Interviewer: The binder covers a helical face of the target that is mostly hydrophobic, built from leucines, isoleucines, alanines and aromatics, with polar and charged residues among them. The target is a bacterial transcriptional regulator of the TetR family, and its sequence is MDSSDKKKTKIIEAATLRFARFGMSKTTMAEIANDLSLSKALLYYYFPDKISLYAAVVEHIIQEMNDQLSLELPQKATPLEAINHMIDMRIRFISNYYNFFLHTSSPLKEIPEAVAKVIHRAQQTEIDLVRKILEKGNLEANLAVADPATTAALLVYALAGMRFSILKSSKEFFLPTKEEFNHIHQLQKQIAAIILKGLMREHKL
The binder is a 78-residue minibinder, and it starts as SLRRILRVLLRIVERIVRDDDDDDAERILRLAVLIAYYLGEYFHPKYDRDGDGDGVGDAAEDFAEFLAEVRQVFRRRR

This is the structural model for those sequences.
């Protein structure tokens, strides 16, 4: 990691702390630059506006989760255990950063394009992780998945769809309440179990 | 594509309904319809990033065909 990458990372980390504590509207680029003893001009060189910095913070949080998943997923014995672990990790990370997301998402009635792109990339990464779980399951766990890529997309979109469907019926917040999180968590595990049950190799040869 | 994903979902529904009791079958029906509905919303032309002409008619038609197939699976069981 070169000097530019290290400075960019420090800016993201400082912004994460301020956004979590004060929210988007009460945090300025000047304050973040001052925290790091950087000029405002240098901060804008790395991040042209507050929304682009926020998107980078969101991506950093997601990457932290994905790094931890990469270490832990190979240790899971079955495809269901691996997918349940991914679901649990996502809920744990959202819970750990709940105040951050609460304080930053409320003013943004809609997801900014820069953040939507980060979420889209994260979803593609999740599809790739599930695809690998299914491929391993074909070899080691009695799965019979003919098209792991399409099946992985189905599973990831099904889990994402349950979250959005529940939120629409509970009136339009980007961030679920703690009770809604528990409901979504239970439903997502049920979906995963049912889908994987349908992917098991048949009993009769 | 939405059609391919829905076909995989239909095969899973068929397998579960064939091999399982009424509690799982009803639960998978509700989940399958909800999943298909969300997939239809995701592929809706309003959110079509490419703008290449795979419009509302295609996604709605795919969703309707899926619902008809799911209903047929449950009729055969009864």
């Amino acid at each position: 990691m070169d000097s530019s990458d290290k400075k960019k990372t420090k800016i993201i980390e400082a912004a994460t702390l301020r956004f979590a504590r004060f929210g988007m509207s009460k945090t300025t680029m000047a304050e973040i630059a001052n925290d790091l003893s950087l000029s405002k001009a240098l901060l804008y060189y790395y991040f042209p506006d507050k929304i682009s910095l926020y998107a980078a913070v969101v991506e950093h949080i997601i990457q932290e989760m994905n790094d931890q998943l990469s270490l832990e997923l190979p240790q899971k014995a079955t495809p269901l255990e691996a997918i349940n672990h991914m679901i649990d990790m996502r809920i744990r990370f959202i819970s750990n950063y709940y105040n951050f997301f609460l304080h930053t998402s409320s003013p943004l009635k809609e997801i900014p394009e820069a953040v939507a792109k980060v979420i889209h990339r994260a979803q593609q990464t999740e599809i790739d992780l599930v695809r690998k779980i299914l491929e391993k399951g074909n070899l080691e766990a009695n799965l019979a998945v003919a098209d792991p890529a399409t099946t992985a997309a189905l599973l990831v979109y099904a889990l994402a769809g349950m979250r959005f469907s529940i939120l629409k019926s509970s009136k339009e917040f980007f961030l679920p309440t703690k009770e809604e999180f528990n409901h979504i968590h239970q439903l997502q595990k049920q979906i995963a179990a049912i889908i994987l049950k349908g992917l098991m190799r048949e009993h009769k040869l | 594509s939405l059609r391919r994903i829905l076909r995989v979902l239909l095969r899973i529904v068929e397998r579960i309904v064939r091999d399982d009791d009424d509690d799982d079958a009803e639960r998978i029906l509700r989940l399958a319809v909800l999943i298909a509905y969300y997939l239809g919303e995701y592929f809706h032309p309003k959110y079509d990033r490419d703008g290449d002409g795979d419009g509302v008619g295609d996604a709605a038609e795919d969703f309707a065909e899926f619902l008809a197939e799911v209903r047929q699976v449950f009729r055969r069981r009864r």
What holds the two together at the outset?

Designer: Two binder helices do most of the work. On helix 1, I5, V8, L9 and I12 pack on target residues such as T150, L154 and I195, while R4 pairs with the target's D147. On helix 2, L31, L34, I35, Y38, L39 and Y42 cover a stretch that includes the target's Y157, A158, M162 and I191. All of this is modelled: the structures are predicted, and binding changes are judged by a structure prediction model's confidence in the interface, not by a lab experiment.

Interviewer: The first variant is L31V, on helix 2. How does it fare?

Designer: It is computed to be neutral, so the starting design stays the incumbent. L31 packs on the target's I191, and V31 packs on I194 instead. Both side chains are hydrophobic, which probably explains why little changes. Elsewhere, binder D24 loses its salt bridge with the target's K197, while R15 gains one with E202.

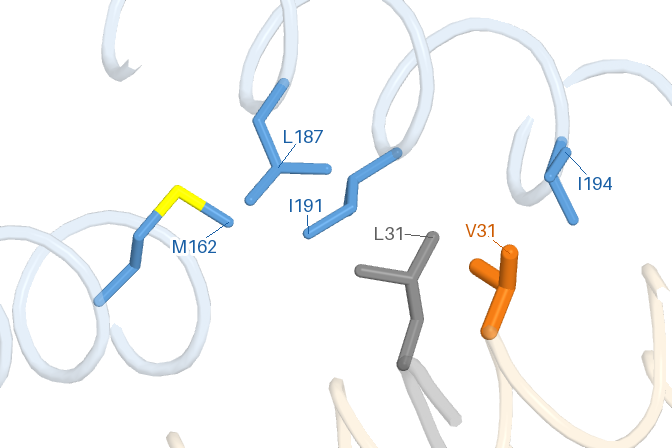
L31V, with the old side chain in gray, the new one in orange and target residues M162, L187, I191 and I194 in blue. Each close-up shows one of several predicted models, with close polar atoms joined by dashes; only those that persist from model to model count as bonds in the text.

Interviewer: Next, still on the starting design, comes R4Q/I12R/I35F/L39W, two mutations on each helix.

Designer: A large predicted loss; the incumbent stays. The model can no longer place the binder with confidence, so any new contacts are unknown. The old ones are clear: R4 pairs with the target's D147, I12 packs on I195 and L199, I35 on A158 and L39 on Y157. R12 probably hurts by putting a charge where a hydrophobic side chain sat, but the four mutations can't be separated.

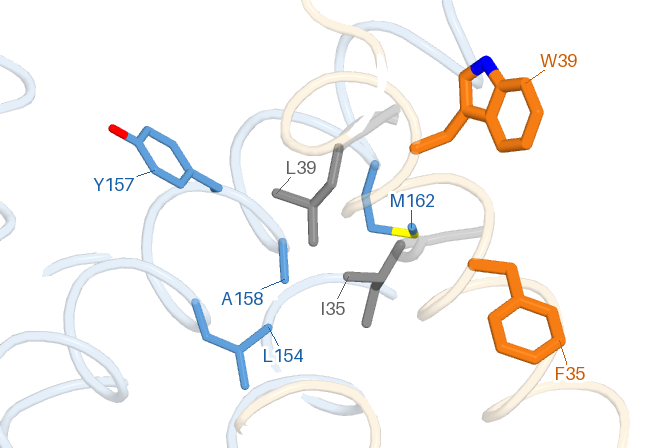
L39W and I35F, with the variant laid onto the earlier design's pose, near target residues L154, Y157, A158 and M162.

Interviewer: What about I16L/V17N, at the end of helix 1?

Designer: This pair is computed to be favorable and becomes the incumbent. I16 packs on the target's K197 and G198; L16 keeps both and adds I194. Position 17 has no steady target contact before or after. The extra hydrophobic contact may help, though the variant also loses salt bridges from binder D20 and D24 to K197, and the two mutations are not tested apart.

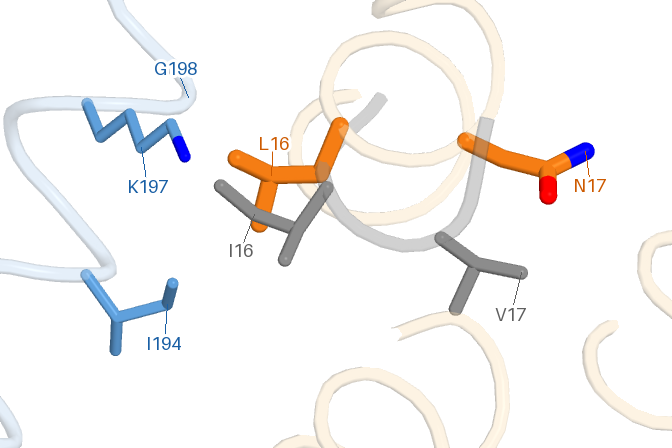
I16L and V17N beside target residues I194, K197 and G198.

Interviewer: On that new incumbent, L39A/E41P/Y47F/R49K changes four positions along helix 2.

Designer: A large predicted loss, so it is dropped. L39 packs on the target's L154, Y157 and A158, and A39 keeps only Y157. E41 touches G161 and S165 and pairs with K168; P41 has none of that. Positions 47 and 49 show no steady contact either way. The likely cost is a lost charge pair plus a smaller hydrophobic side chain, in shares we can't assign.

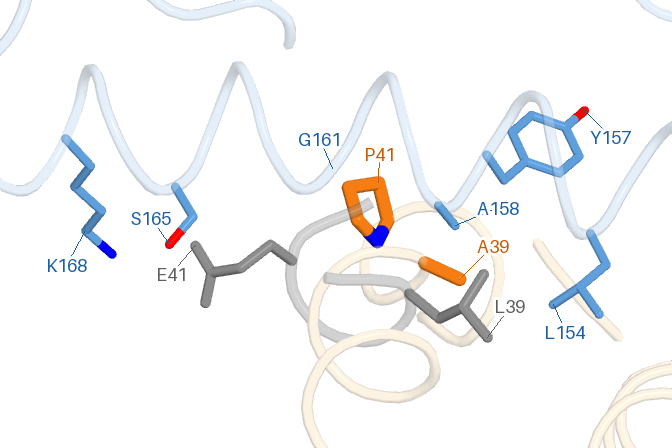
L39A and E41P near target residues L154, Y157, A158, G161, S165 and K168.

Interviewer: Then L16G/D19Y/Y42D/Y47W, which spans helix 1, the loop and helix 2.

Designer: Computed to be strongly unfavorable; the incumbent holds. No reliable pose emerges. L16 had packed on the target's I194, K197 and G198, and D19 had only grazed K197. Y42 had hydrogen-bonded to Q123 and packed on Y157, A160 and F164. Aspartate brings a charge and no ring to that partly aromatic site, a plausible part of the damage.

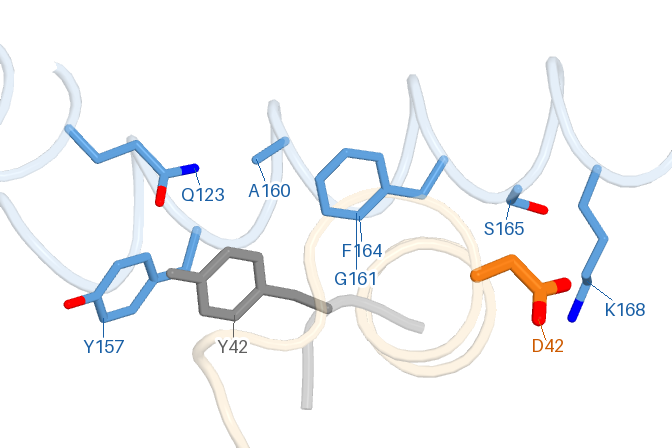
Y42D, with the variant laid onto the earlier design's pose, near target residues Q123, Y157, A160, G161, F164, S165 and K168.

Interviewer: Y37W/L39F puts two larger aromatics on helix 2. What happens?

Designer: The model predicts a large loss, and the incumbent stays. W37 does gain contacts, with the target's F164 and K168, where Y37 had only brushed S165. But F39 keeps Y157 and gives up L154 and A158. The binder also shifts, and I12 and I35 both lose I195. The bulkier rings may simply fit poorly, though which one matters more is open.

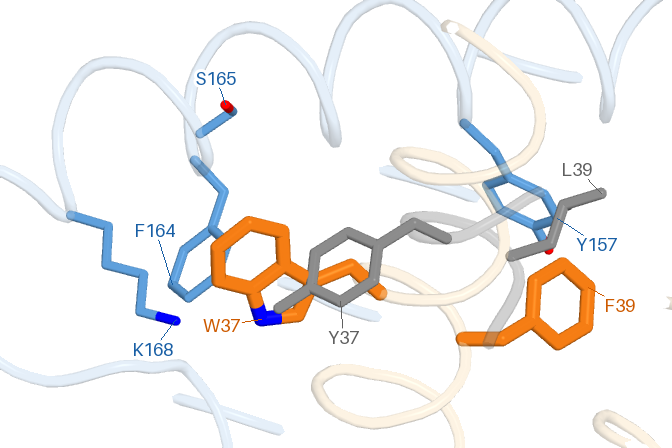
L39F and Y37W, with the old binder laid onto the new pose, near target residues Y157, F164, S165 and K168.

Interviewer: Now L9A/R15Y/L16Y/L39I, three mutations on helix 1 and one on helix 2.

Designer: Another large predicted loss, again without a trustworthy pose. In the incumbent, which stays, L9 packs on the target's L154, and R15 packs on G198 and E202 while its side chain hydrogen-bonds to the backbone of M200. Tyrosine at 15 gives up a positive charge near E202, which may contribute. L39I is a mild swap on paper, but nothing here shows its effect alone.

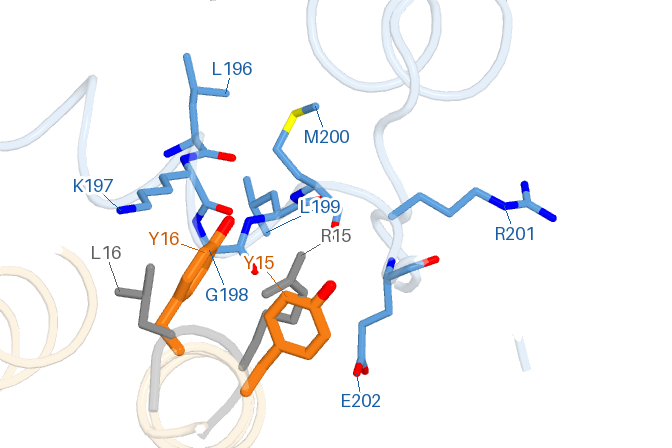
L16Y and R15Y, with the variant laid onto the earlier design's pose, near target residues L196, K197, G198, L199, M200, R201 and E202.

Interviewer: R4F/L9Q is a smaller set, both on helix 1.

Designer: It is computed to be far worse, and the incumbent is unchanged. R4 had paired with the target's D147, and L9 had packed on L154. The two mutations exchange characters: the charged site becomes hydrophobic and the hydrophobic site polar. That mismatch is the likely reason, although the binder's placement is too uncertain to read new contacts.

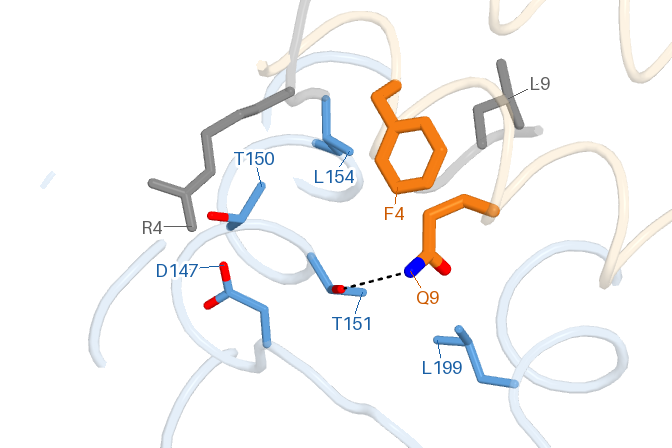
L9Q and R4F near target residues D147, T150, T151, L154 and L199.

Interviewer: And R4H/L31W/I35F/R49M?

Designer: A steep predicted loss; the incumbent remains. The pose is unreliable once more. R4 pairs with the target's D147, L31 packs on I194, and I35 packs on I191 and I195, while R49 has no steady contact. Two larger aromatics among those isoleucines may crowd the helix 2 contacts, but histidine for R4 changes at the same time.

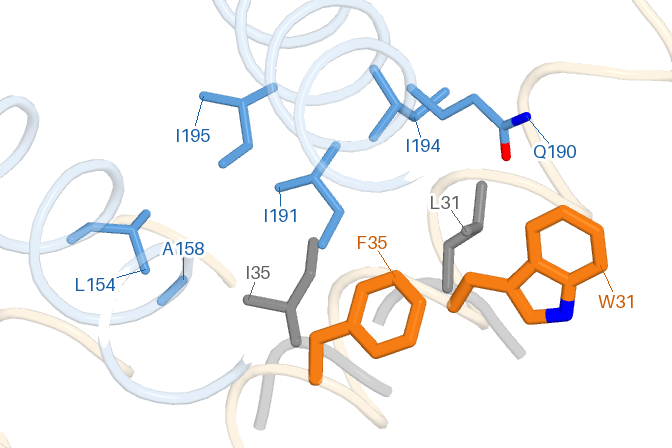
I35F and L31W, with the variant laid onto the earlier design's pose, near target residues L154, A158, Q190, I191, I194 and I195.

Interviewer: P45R is a single mutation on helix 2. Where does it land?

Designer: A predicted gain, and this variant is the new incumbent. P45 has no steady target contact; R45 packs on the target's L108 and F164. Arginine's longer side chain probably reaches a surface that proline leaves uncovered. With only one mutation made, the credit is clear.

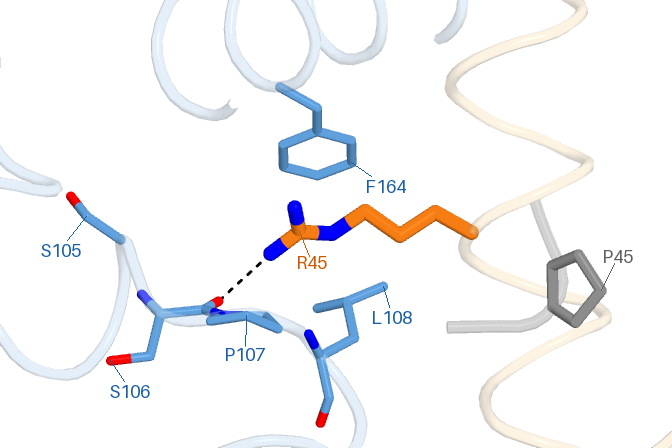
P45R near target residues S105, S106, P107, L108 and F164.

Interviewer: With R45 in place, the next variant is R4K/I12T/Y38F/L39K.

Designer: It is computed to be strongly unfavorable, so R45's design stays the incumbent. I12 had packed on the target's I195, G198 and L199, and L39 on L154, Y157 and A158. Y38 had touched six residues, among them M162, L187 and I191, and R4 had packed on T150. Lysine at 39 sets a charge in a hydrophobic patch, a likely contributor. The model gives no dependable pose, and the conservative swaps R4K and Y38F can't be judged.

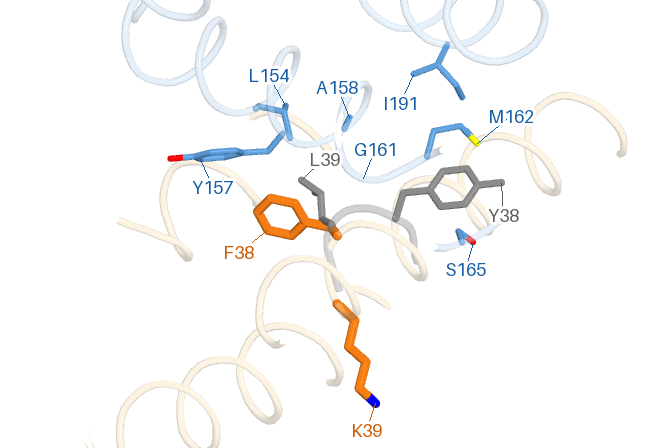
Y38F and L39K near target residues L154, Y157, A158, G161, M162, S165 and I191.

Interviewer: Back to position 31, alone this time: L31Q.

Designer: A large predicted loss from one mutation; the incumbent stays. L31 packs on the target's I194, and glutamine is similar in length but polar. Since valine was neutral here, the site seems to need a hydrophobic side chain more than leucine itself. The predicted pose is lost altogether.

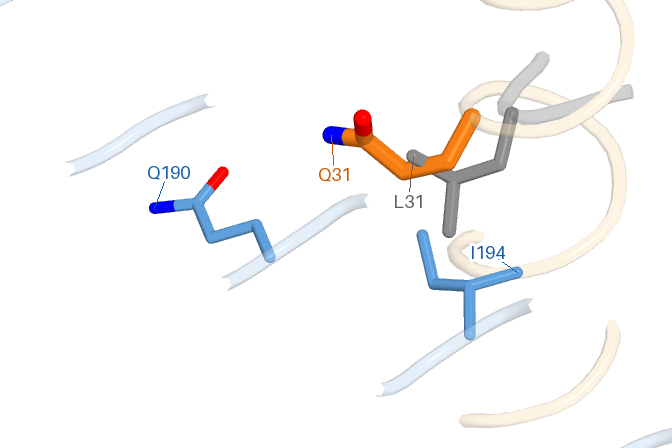
L31Q near target residues Q190 and I194.

Interviewer: L34W/Y37V/F43V/R45Y alters four positions on helix 2, including the new arginine.

Designer: It is predicted to be worse, though not drastically, and the incumbent holds. W34 trades the target's L187 for M162. V43 loses F43's contact with Y157, and Y45 loses both L108 and F164. V37 still only grazes S165. The lost contacts at 43 and 45 fit the result, without showing which weighs more.

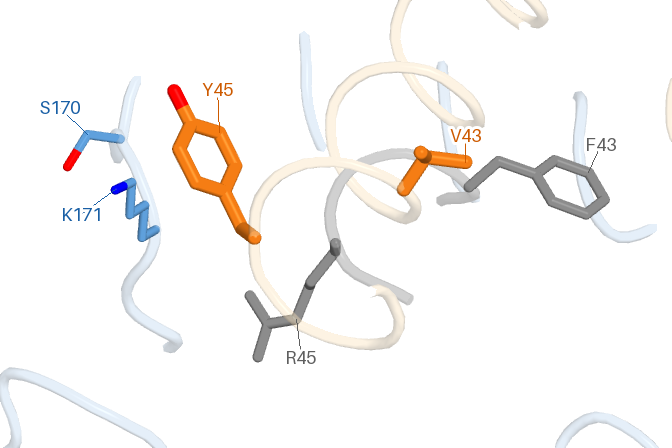
R45Y and F43V, with the old binder laid onto the new pose, near target residues S170 and K171.

Interviewer: L2M/R15N/L39V/V56I reaches into helix 3 as well.

Designer: A predicted gain, and it takes over as the incumbent. The contacts don't really explain it. N15 still packs on the target's G198 and its side chain hydrogen-bonds to that residue's backbone, but R15's contacts with E202 and M200 are gone. V39 keeps only A158. Positions 2 and 56 have no steady contact before or after. The gain belongs to the set.

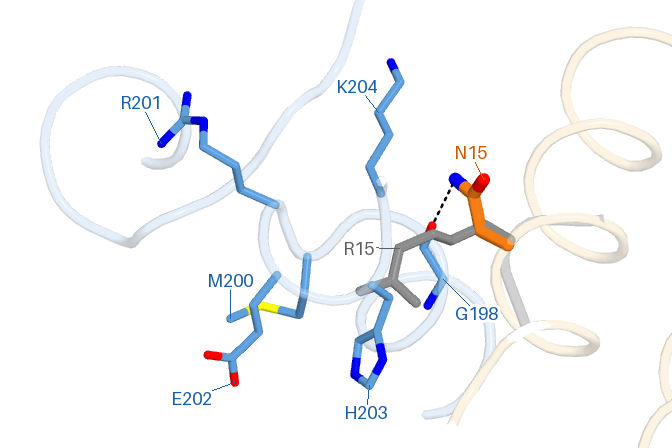
R15N near target residues G198, M200, R201, E202, H203 and K204.

Interviewer: On this incumbent, L16E/D19N/L34V/R45E.

Designer: The computed loss is large, and the incumbent survives. L16 packs on the target's I194, K197 and G198, L34 on L187, and R45 on F164; D19 sits just within reach of K197. Glutamate at 16 puts a charge where a hydrophobic side chain met I194, which may be costly. Without a confident pose, the blame stays shared.

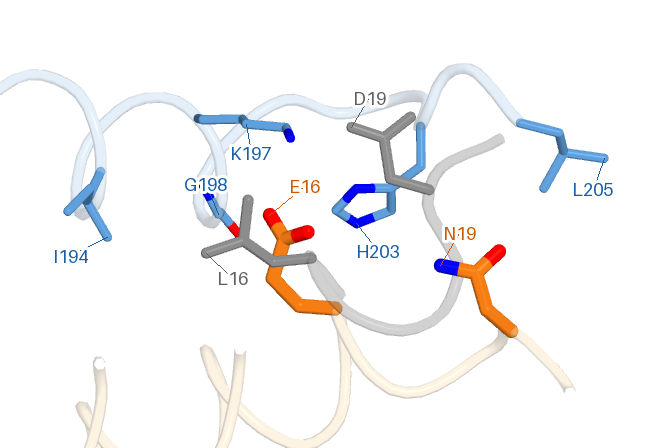
L16E and D19N near target residues I194, K197, G198, H203 and L205.

Interviewer: N15L/L16M/L34A/Y42I?

Designer: Strongly unfavorable by prediction; no change of incumbent. Isoleucine at 42 can't make the tyrosine's hydrogen bond to the target's Q123, nor offer a ring to Y157 and F164. That is a reasonable suspect. N15's bond to G198 and L34's packing on L187 are also at stake, and the new arrangement can't be read.

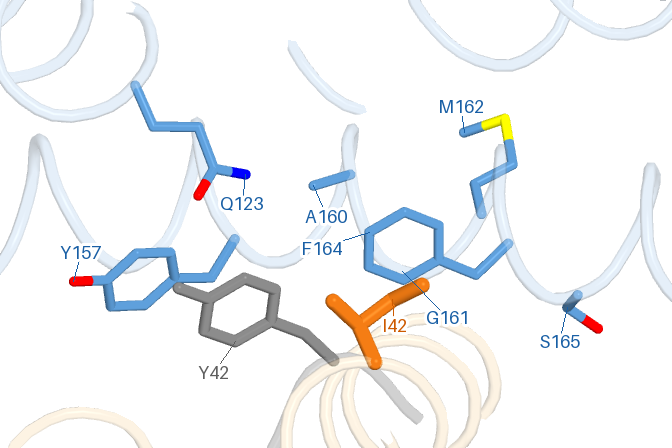
Y42I, with the variant laid onto the earlier design's pose, near target residues Q123, Y157, A160, G161, M162, F164 and S165.

Interviewer: V8T/D19R pairs a helix 1 mutation with one in the loop.

Designer: Computed to be about even, so the incumbent is kept. T8 holds the target's T151 but loses T150. R19 gains a salt bridge with E202, and its side chain hydrogen-bonds to the backbone of K197. The opposite charges suit each other, yet the new contacts bring no predicted gain overall.

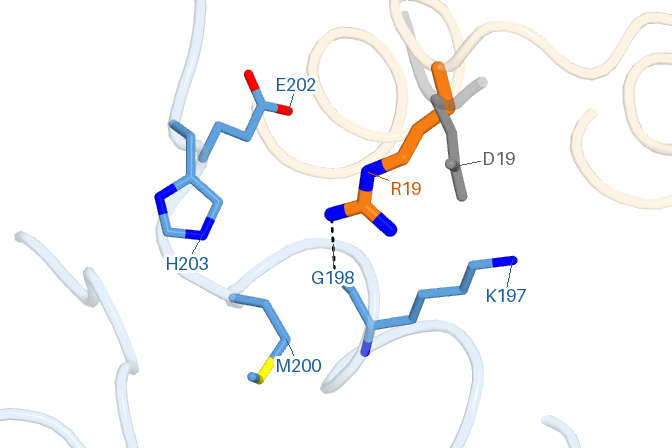
D19R near target residues K197, G198, M200, E202 and H203.

Interviewer: And I35V/Y42A, on helix 2?

Designer: A large predicted loss, leaving the incumbent in place. V35 keeps the target's I191 but drops I195. A42 keeps only Y157, losing Q123, A160 and F164. Removing the tyrosine's ring and hydroxyl is probably the heavier blow, but the pair was not split.

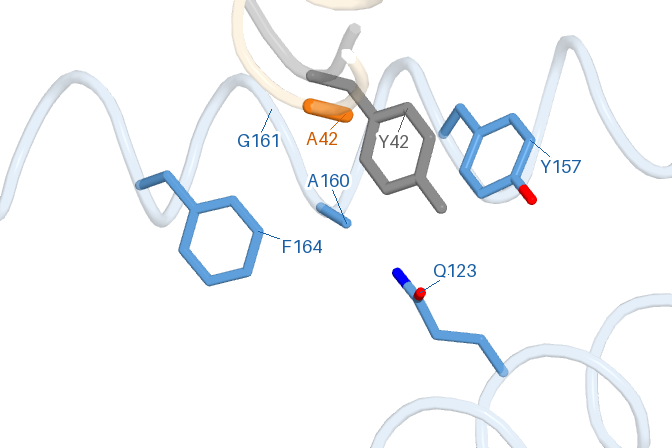
Y42A near target residues Q123, Y157, A160, G161 and F164.

Interviewer: Which design stands at the end?

Designer: The L2M/R15N/L39V/V56I variant, which also carries I16L/V17N and P45R. It is predicted to be far better than the start, with a confident interface, though whether it binds is unknown. Its sequence is SMRRILRVLLRIVENLNRDDDDDDAERILRLAVLIAYYVGEYFHRKYDRDGDGDGIGDAAEDFAEFLAEVRQVFRRRR

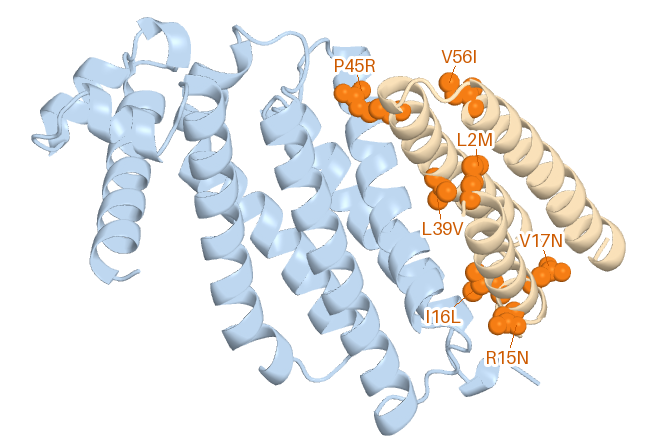
The whole final complex, with the target in pale blue, the binder in pale orange and the side chains that differ from the start as orange spheres.

Interviewer: So what does this target want from a binder?

Designer: The predictions favor hydrophobic side chains facing the target's isoleucines. Position 31 is the clearest case: leucine or valine serves, glutamine does not. Leucine at 16 and isoleucine at 12 and 35 look worth keeping, since every variant that replaces them in the improved designs loses, always in company.

At 39, valine sits in a winning set, while alanine, phenylalanine, isoleucine and lysine all appear in losing ones, so a modest hydrophobic side chain is the safer choice. Y42 should probably stay a tyrosine, for its ring against the target's Y157 and F164 and its hydrogen bond to Q123; aspartate, isoleucine and alanine all come with large losses.

For charge, keep R4 opposite the target's D147 and E41 opposite K168, with the caveat that neither is tested alone. Arginine at 45 is a clear predicted gain over proline. At 15, asparagine is acceptable in place of arginine. Above all, avoid placing polar or charged groups against the hydrophobic surface, and be wary of adding large aromatics on helix 2.